Antibody variants against tRNA 2-thiouridine synthesizing protein A

The surface this antibody covers on tRNA 2-thiouridine synthesizing protein A, from Brucellaceae, is made of helices and neighboring loops, where leucines and prolines lie among polar and charged residues. All structures and binding outcomes here come from computer prediction rather than measurement.

Target sequence: MSMSEEKQAVIYDLRGLNCPLPVLKTRRKLQDMASKDVLEVRTTDPMSRLDIPHFCANEGHTIIHQENDGVIFTFRIQKA

Starting antibody variable domains: VH: QVQLVQSGAEVKKPGASVKVSCKASGYTSTLIIMHWVRQAPGQGLEWMGYIFVGDGFPKYHQNFKDRVTMTRDTSISTAYMELSRLRSDDTAVYYCARYDSDYPEFKFRTYWGQGTTVTVSS VL: DIVMSQSPSSLSASVGDRVTITCKSSQSLEFSDYGLNFLAWYQQKPGKSPKLLIYWGSNLASGVPDRFSGSGSGTDFTLTISSLQPEDFATYYCQQILLGYTFGQGTKLEIK

Predicted complex (target, then binder):
């Protein structure tokens, strides 16, 4: 049995939106969240795979999970 | 400086296919999106779709989805657009274009190929 | 698709004139939190590729003279040339870049 309690993620659907809107909306959404809250962002714009990790590194957020099913890109981000 | 150089003009018959190439030079990356835009004589610009060069994922405008294929060969920094089942109203200049937007400032830049004229006539 | 409608389809003007061209989208292009509008303006001369003039609705692209300006937000946008120069006679296009990448139908600016 896993002892990790996954903090409940807020789901943020940004599919269909073009660069740089996914990263800008992600930044704005995180500003309304508390430290250690988890945001799950879903995108389809392929540039989000550069922009979102770059943003997280620059602002100290942690990407705790990242996956790609070839159509949808998913980022689970823990706010610093 | 990024430059996009396209293949030369093509003359095709109705029902044929055409494949236009777009070679990138200068400071290049595979983490870019290459767009294709066409312009019929005397008409406006028409967005056809794009390809993400890194993994080859395309997105096509609905009007072209059934006839267009966009591919790339990263080893020679070249993107391709192939349009099949050509008809006379496909006569146009076909452009490749690279759109860049840099995190965190998001300055938007575009780079355009010189265009490739495709003429479809019987 | 987001439909982009430009007006006028063509206009004639003289060197030194102030010119405005409008572009209307079928839905909002604005991300108000950052003051960004997902709208670009291009200039195209005969036989040449398009050239970016304005991005995010109002930002001047690198190397573009400051007589060009973009304004508007949401669904209504304007390109302004404050004092028309001989090299400005061209066709102008707006493009939405929010969902897909559709162009307006173009505005041809001719010498009077």
């Amino acid at each position: 049995m896993s002892m990790s309690e996954e903090k409940q993620a807020v789901i943020y659907d940004l599919r269909g939106l073009n660069c740089p809107l996914p990263v800008l909306k992600t930044r704005r959404k995180l500003q309304d969240m508390a430290s250690k809250d988890v945001l799950e962002v879903r995108t389809t714009d392929p540039m989000s795979r550069l922009d979102i990790p770059h943003f997280c590194a620059n602002e100290g957020h942690t990407i705790i999970h990242q996956e790609n099913d070839g159509v949808i890109f998913t980022f689970r981000i823990q706010k610093a | 400086q990024v430059q996009l150089v396209q293949s030369g003009a093509e003359v095709k018959k109705p029902g044929a296919s055409v494949k236009v190439s777009c070679k990138a030079s200068g400071y290049t990356s595979t983490l870019i999106i290459m767009h294709w835009v066409r312009q019929a004589p005397g008409q406006g610009l028409e967005w056809m779709g794009y390809i993400f060069v890194g993994d080859g994922f395309p997105k096509y405008h609905q009007n072209f989805k059934d006839r267009v294929t966009m591919t790339r060969d990263t080893s020679i920094s070249t993107a391709y657009m192939e349009l099949s089942r050509l008809r006379s109203d496909d006569t146009a200049v076909y452009y490749c274009a690279r759109y860049d937007s840099d995190y965190p400032e998001f300055k938007f830049r575009t780079y355009w190929g010189q265009g490739t004229t495709v003429t479809v006539s019987s | 698709d987001i439909v982009m409608s430009q007006s006028p389809s063509s206009l004639s003007a003289s060197v030194g004139d102030r010119v405005t061209i409008t572009c209307k989208s079928s839905q909002s292009l604005e991300f108000s939190d950052y003051g960004l509008n997902f709208l670009a303006w291009y200039q195209q001369k005969p036989g040449k590729s398009p050239k970016l003039l304005i991005y995010w609705g109002s930002n001047l692209a690198s190397g573009v003279p400051d007589r060009f300006s973009g304004s508007g937000s949401g669904t209504d946008f304007t390109l302004t040339i404050s004092s028309l120069q001989p090299e400005d006679f061209a066709t102008y296009y707006c493009q939405q870049i929010l969902l897909g990448y559709t162009f307006g139908q173009g505005t041809k600016l001719e010498i009077k």

Binder residues carry H: for the heavy chain or L: for the light chain, and residues without a prefix belong to the target. Numbering runs sequentially along each chain, with no antibody scheme. Each variant is made from and compared with the working design, the best so far.

1. Problem: We change H:tyrosine 50 to serine and L:aspartate 33 to glutamate. The tyrosine, in the binding loop CDR-H2, rests on Pro46, and the aspartate, in CDR-L1, forms a salt bridge with Arg28. Does this undermine what the working design does well? Solution: No, predicted binding keeps pace, and the starting design stays. L:Glu33 preserves the charge and the bridge. H:Ser50 makes no lasting contact, which suggests that the ring is dispensable here.

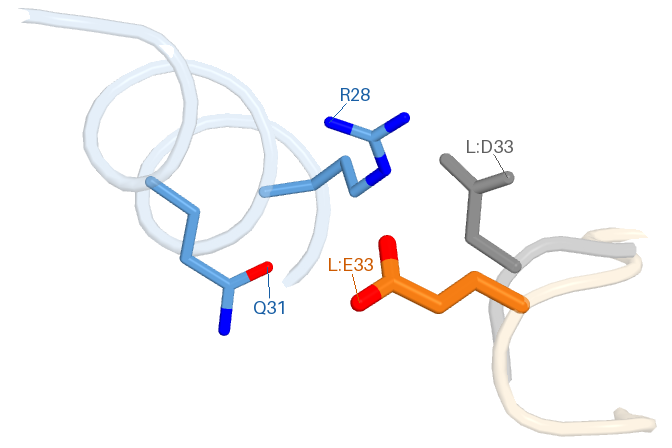
L:aspartate 33 to glutamate beside Arg28 and Gln31, with the old side chain gray, the new one orange and target residues blue. Dashes in these pictures mark polar contacts in a single prediction; only those that persist from model to model count as bonds in the text.

2. Problem: Suppose we change H:isoleucine 33 to aspartate and L:leucine 98 to lysine. The isoleucine, in CDR-H1, lies against Pro46 and Met47, while the leucine, in CDR-L3, hydrogen-bonds through its backbone to Asn18. Is that an upgrade? Solution: No, it is a predicted downgrade, and we set it aside. No reliable binding arrangement emerges, so the new contacts are unknown. Placing charges near nonpolar surface may cost too much in lost hydration.

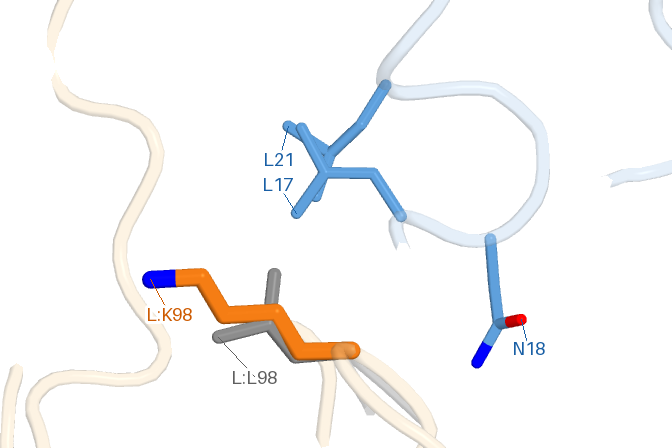
L:leucine 98 to lysine, with Leu17, Asn18 and Leu21.

3. Problem: At the same positions, which meet Pro46, Met47 and Asn18, we change H:isoleucine 33 to asparagine and L:leucine 98 to tyrosine. Should this be avoided? Solution: No, it greatly boosts predicted binding and becomes the working design. H:Asn33 hydrogen-bonds to Asp45, which an aspartate would tend to repel. L:Tyr98 keeps a backbone bond to Asn18 and settles against Leu17 and Leu21. A neutral polar partner and a broad ring may both help, though we cannot separate their shares.

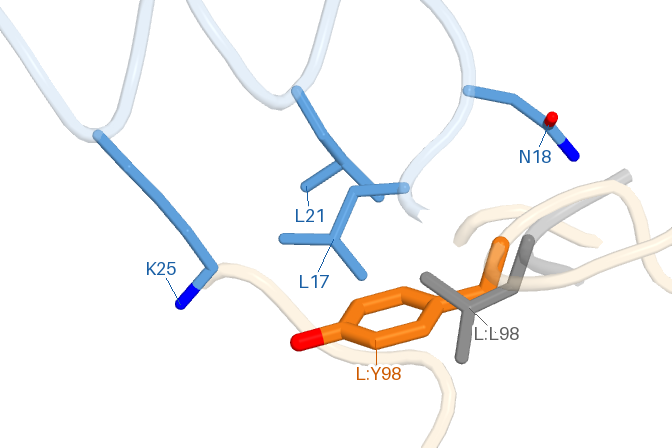
L:leucine 98 to tyrosine, with Leu17, Asn18, Leu21 and Lys25.

4. Problem: L:Asp33 pairs with Arg28, and L:Tyr101, in CDR-L3, touches and hydrogen-bonds to Asn18. If we change L:aspartate 33 to tryptophan and L:tyrosine 101 to glutamine, does the binder lose grip? Solution: Yes, its modelled grip loosens sharply, and neither substitution is kept. The complex is too uncertain to read, but removing the charge facing Arg28 or the ring beside Asn18 could be responsible.

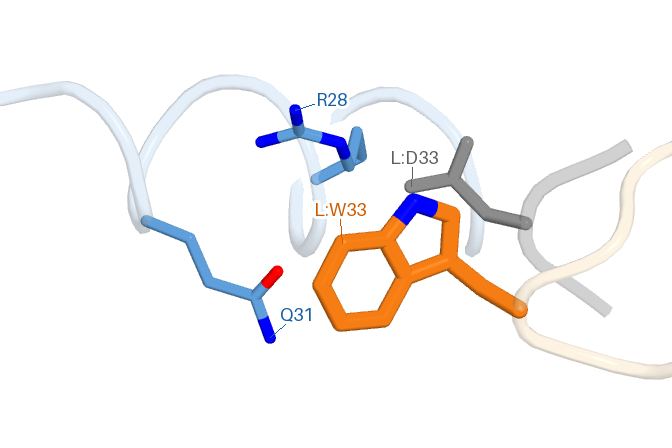
L:aspartate 33 to tryptophan, with Arg28 and Gln31.

5. Problem: H:Phe52, in CDR-H2, covers Pro46, Met47 and Leu50, while L:Phe38, in CDR-L1, covers Pro20 and Leu21. Is binding worse after changing H:phenylalanine 52 to tryptophan and L:phenylalanine 38 to tyrosine? Solution: Yes, it is predicted to be far worse, so both phenylalanines stay. Without a dependable structure, we can only suspect that these nonpolar patches leave little room for a larger ring or an added hydroxyl.

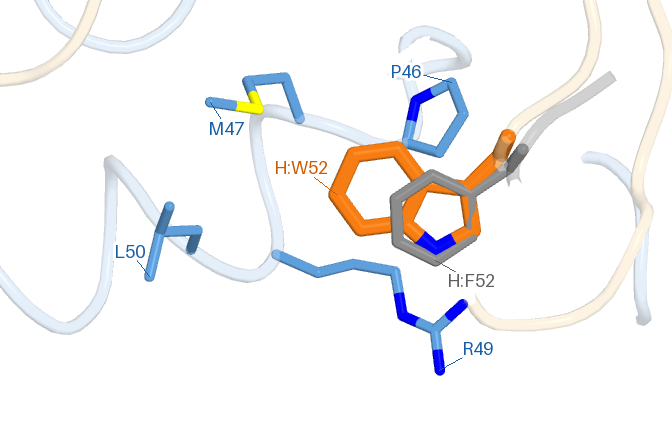
H:phenylalanine 52 to tryptophan, with Pro46, Met47, Arg49 and Leu50.

6. Problem: We change L:tyrosine 98 to leucine and L:leucine 99 to asparagine. The tyrosine lies on Leu17 and Leu21, and its neighbor on Gly16 and Leu17. Is this variant worth pursuing? Solution: No, it is expected to bind worse, and we drop it. Backbone bonding to Asn18 survives, but L:Leu98 misses Leu21, L:Asn99 misses Leu17, and L:Tyr101 loses its hydrogen bond. Reduced nonpolar coverage is a plausible cause.

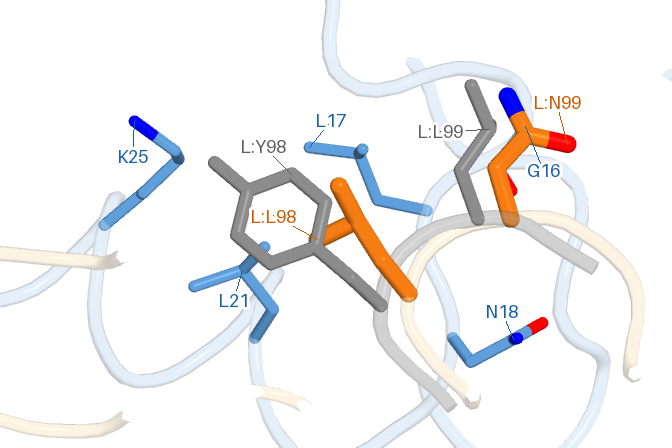
L:tyrosine 98 to leucine and L:leucine 99 to asparagine, with Gly16, Leu17, Asn18 and Leu21.

7. Problem: H:Leu31, in CDR-H1, leans on Leu50, and H:Pro104, in CDR-H3, only grazes His54. Does changing H:leucine 31 to tryptophan and H:proline 104 to histidine undermine the working design? Solution: No, it builds on it, with better predicted binding, and both substitutions carry forward. H:Trp31 spans Arg49 and Leu50, while H:His104 just brushes Asn58. Nearby, H:Ser101 gains Cys19 and H:Tyr103 gains Asp51. The larger ring may help, or removing proline may let the loop settle differently.

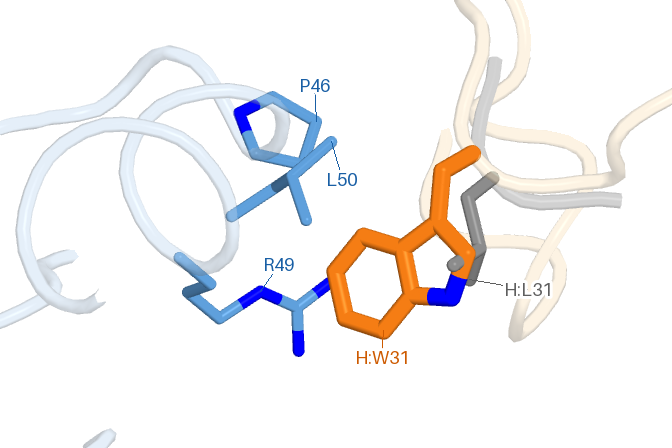
H:leucine 31 to tryptophan, with Pro46, Arg49 and Leu50.

8. Problem: Suppose we change L:tyrosine 34 to threonine and L:leucine 36 to tyrosine, both in CDR-L1. L:Tyr34 sits against Leu24, which L:Leu36 scarcely reaches. Is that an upgrade? Solution: No, it is a computed downgrade, and the working design stands. Neither new residue holds a contact, and L:Phe31 loses Arg28. Threonine is probably too short to reach Leu24, and the ring at L:36 does not stand in for the old one.

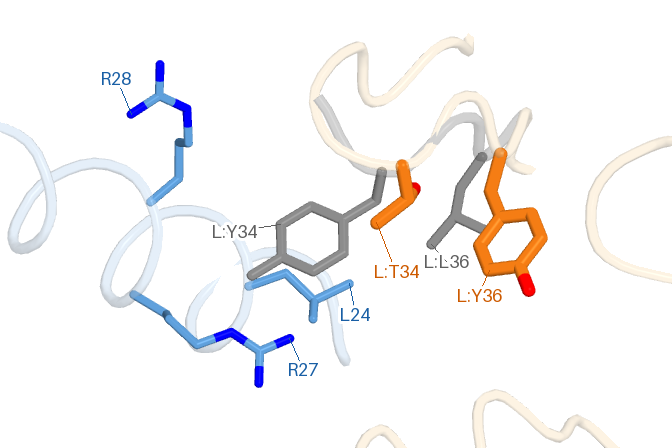
L:tyrosine 34 to threonine and L:leucine 36 to tyrosine, with Leu24, Arg27 and Arg28.

9. Problem: H:Phe57, in CDR-H2, meets Gly70 and Phe73, and L:Tyr34 meets Leu24. Should we avoid changing H:phenylalanine 57 to tyrosine together with L:tyrosine 34 to isoleucine? Solution: Yes, predicted binding drops, so we keep neither. H:Tyr57 retains the old partners and adds Pro46, whereas L:Ile34 has no stable contact. That makes the light-chain substitution the likelier cause.

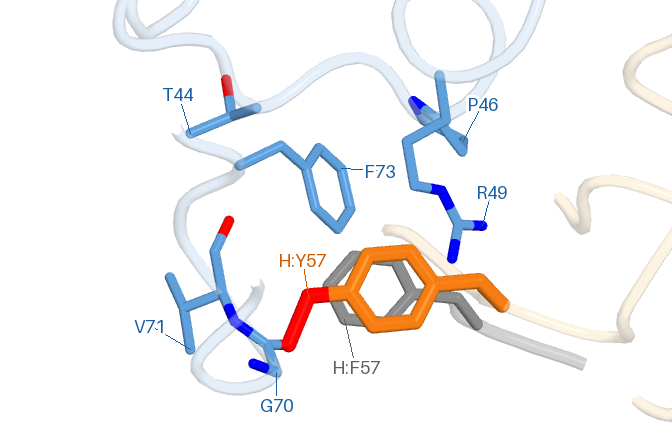
H:phenylalanine 57 to tyrosine, with Pro46, Gly70 and Phe73.

10. Problem: In CDR-H3, H:Ser101 touches Cys19 and Pro20, and H:Tyr103 stretches across Pro20, Val23, Leu24 and Asp51. If we change H:serine 101 to arginine and H:tyrosine 103 to arginine, does the binder lose grip? Solution: Yes, its predicted grip loosens, and the variant is left behind. H:Arg101 keeps only Cys19, H:Arg103 finds no regular partner, and H:Asn33 loses its bond to Asp45. Long, charged side chains seem a poor match for this largely nonpolar patch.

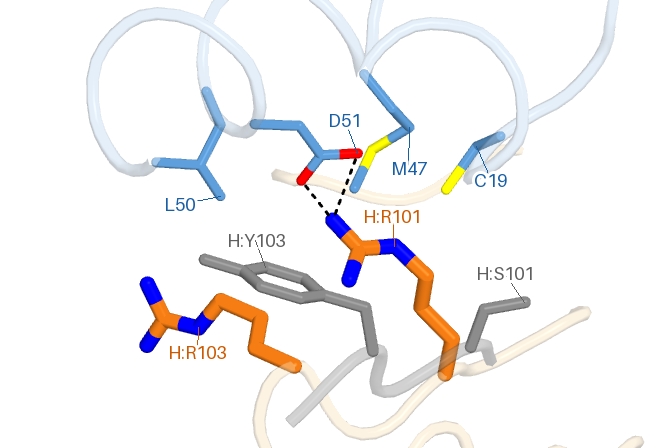
H:serine 101 to arginine and H:tyrosine 103 to arginine, with Cys19, Met47, Leu50 and Asp51, the old binder overlaid on the new arrangement.

11. Problem: We again change H:phenylalanine 57 to tyrosine, beside Gly70 and Phe73, now with L:phenylalanine 31 to methionine. L:Phe31, in CDR-L1, lies along Leu21, Leu24, Lys25 and Arg28. Is this variant worse at binding? Solution: No, the predictions are comparable, and the working design stays. H:Tyr57 shifts to Pro46, and L:Met31 keeps all but Arg28. A flexible nonpolar side chain apparently does much of the ring's job on this helix.

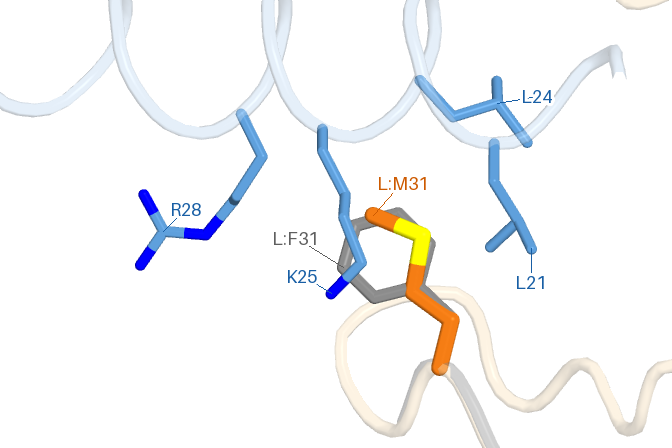
L:phenylalanine 31 to methionine, with Leu21, Leu24, Lys25 and Arg28.

12. Problem: H:Trp31 covers Arg49 and Leu50, and L:Tyr98 engages Leu17, Asn18 and Leu21. Is changing H:tryptophan 31 to asparagine and L:tyrosine 98 to leucine worth pursuing? Solution: No, modelled binding is worse, so both rings remain. H:Asn31 reaches only Leu50, H:Ser101 loses Cys19, and L:Leu98 keeps the tyrosine's partners. Smaller side chains may bury less surface, but the contacts do not settle which substitution matters.

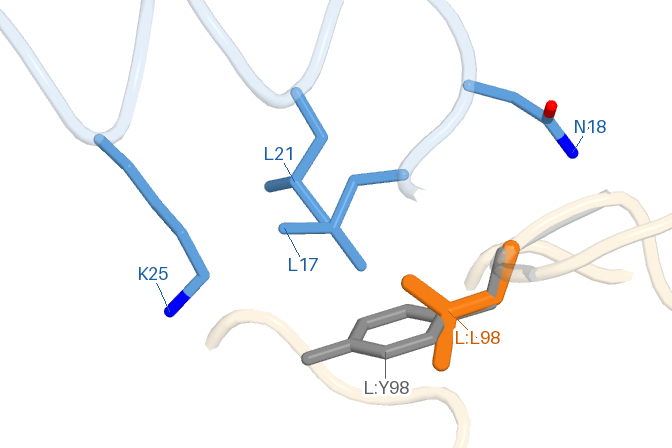
L:tyrosine 98 to leucine, with Leu17, Asn18, Leu21 and Lys25.

13. Problem: H:Asn33 hydrogen-bonds to Asp45, and L:Tyr34 rests on Leu24. Does changing H:asparagine 33 to serine and L:tyrosine 34 to isoleucine undermine the working design? Solution: Yes, it undermines predicted binding and is not adopted. L:Ile34 does reach Leu24 this time, but H:Ser33 gives up Asp45 and merely skims Pro46. The missing hydrogen bond may contribute, along with lost packing by H:Tyr103, H:Phe106 and L:Phe31.

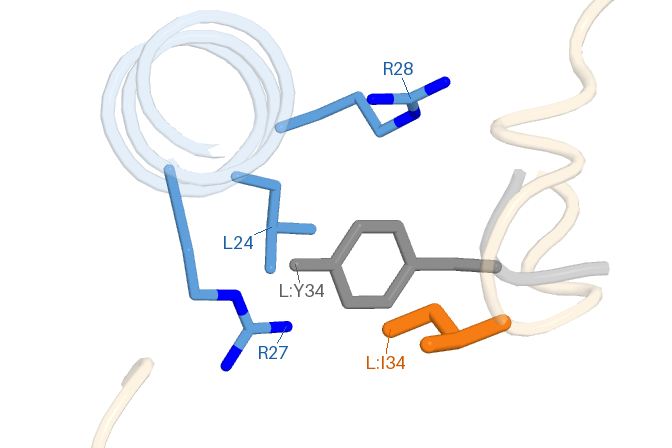
L:tyrosine 34 to isoleucine, with Leu24, Arg27 and Arg28.

14. Problem: Suppose we change H:phenylalanine 106 to leucine and L:leucine 99 to glutamine. The phenylalanine, in CDR-H3, contacts Leu24, and L:Leu99 contacts Gly16 and Leu17. Is that an upgrade? Solution: Yes, it is a predicted upgrade and becomes the working design. H:Leu106 holds Leu24, and L:Gln99 keeps only Gly16. The gains appear at Arg27, which now meets H:Tyr103 and hydrogen-bonds to L:Tyr34. Perhaps the smaller leucine lets these tyrosines approach the helix.

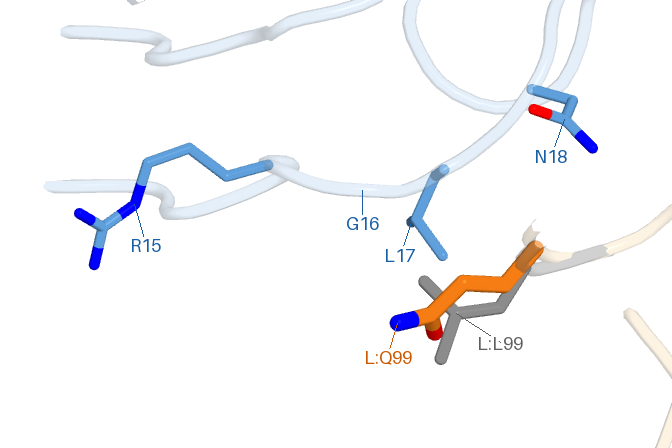
L:leucine 99 to glutamine, with Arg15, Gly16, Leu17 and Asn18.

15. Problem: H:Phe57 lies against Gly70 and Phe73, and L:Gln99 against Gly16. Should we avoid changing H:phenylalanine 57 to threonine and L:glutamine 99 to leucine? Solution: Not necessarily, since the computed effect is neutral, though the working design stays. H:Thr57 makes only glancing contact with Pro46 and Gly70, while L:Leu99 regains Leu17. Either both positions are tolerant, or a loss at one offsets a gain at the other.

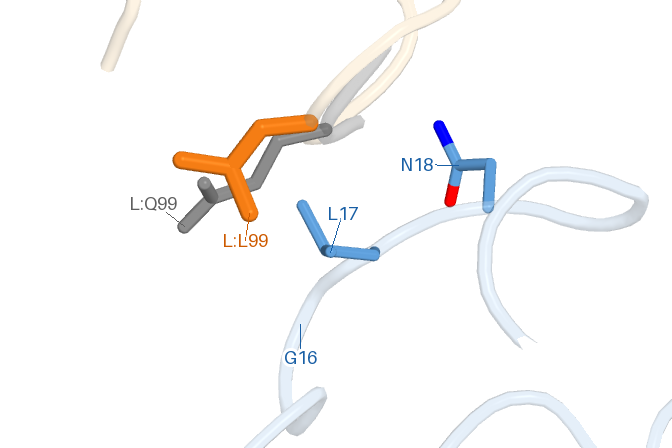
L:glutamine 99 to leucine, with Gly16, Leu17 and Asn18.

16. Problem: H:His104 now touches and hydrogen-bonds to His54, while L:Leu36 hardly meets Leu24. If we change H:histidine 104 to lysine and L:leucine 36 to isoleucine, does the binder lose grip? Solution: No, its expected grip is about the same, and we keep the working design. H:Lys104 leans on His54 without the hydrogen bond, which suggests that the bond adds little. L:Ile36 remains marginal.

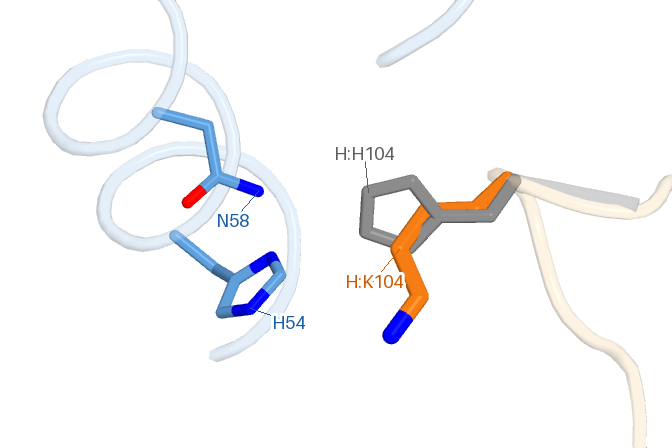
H:histidine 104 to lysine, with His54 and Asn58.

17. Problem: H:Trp31 now rests on Leu50 alone, and L:Tyr34 touches Leu24 and hydrogen-bonds to Arg27. Is binding worse after changing H:tryptophan 31 to aspartate and L:tyrosine 34 to isoleucine? Solution: No, it is predicted to be comparable, and the working design stands. H:Asp31 still meets Leu50, but L:Ile34 holds no contact. New packing of H:Phe52 on Leu50 and H:Tyr103 on Pro20 may compensate, though the contacts offer no firm explanation.

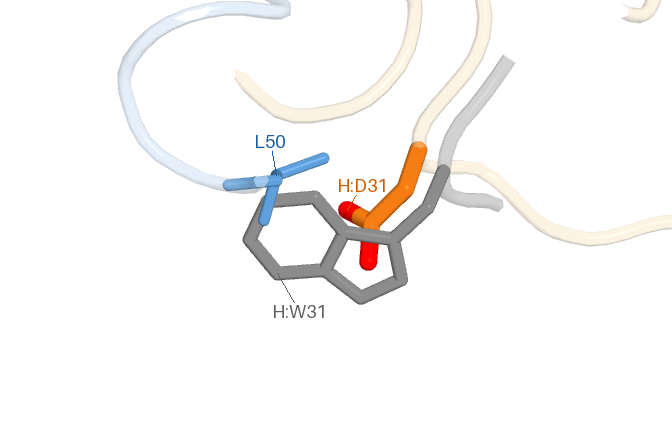
H:tryptophan 31 to aspartate, with Leu50.

The best design overall is variant 14, which has a confidently modelled interface and is predicted to bind far better than the start. It carries H:Asn33 and L:Tyr98 from variant 3, H:Trp31 and H:His104 from variant 7, and its own H:Leu106 and L:Gln99.

Final sequence: VH: QVQLVQSGAEVKKPGASVKVSCKASGYTSTWINMHWVRQAPGQGLEWMGYIFVGDGFPKYHQNFKDRVTMTRDTSISTAYMELSRLRSDDTAVYYCARYDSDYHELKFRTYWGQGTTVTVSS VL: DIVMSQSPSSLSASVGDRVTITCKSSQSLEFSDYGLNFLAWYQQKPGKSPKLLIYWGSNLASGVPDRFSGSGSGTDFTLTISSLQPEDFATYYCQQIYQGYTFGQGTKLEIK

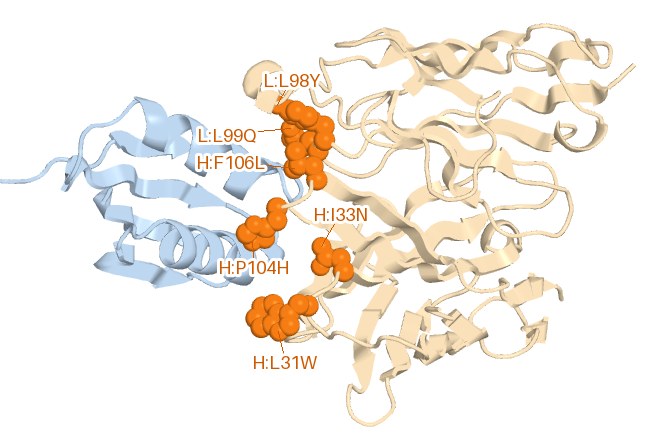
The whole final complex, with the target pale blue, the binder pale orange and the side chains that differ from the start as orange spheres.

What does this target want from a binder? Because the substitutions come in pairs, each positional preference is an inference. Around Asn18, the predictions favor backbone hydrogen bonds from L:Ile97, L:Tyr98 and L:Gly100, with L:Tyr101 alongside and L:Tyr98 covering Leu17 and Leu21. From Pro20 to Arg28, they favor nonpolar coverage by L:Phe38, L:Trp56, H:Leu106 and phenylalanine or methionine at L:31, with an acidic residue at L:33 facing Arg28. Tyrosine is the safest choice at L:34, although one variant does without it at no clear cost.

On the rest of the site, the predictions favor H:Phe52 over Pro46 and Met47, and H:Tyr103 across the helical surface at Val23 and Phe55. H:Asp55 pairs with Arg49 but is never varied. Neutral asparagine looks best at H:33, even though its bond to Asp45 is not among the final contacts. Tryptophan suits H:31 without appearing essential, and H:50, H:57, H:104 and L:99 allow some variety. The predictions argue against adding charges at H:33 with L:98 or at H:101 with H:103, enlarging H:Phe52 and L:Phe38 together, and giving up the acid at L:33 along with the ring at L:101.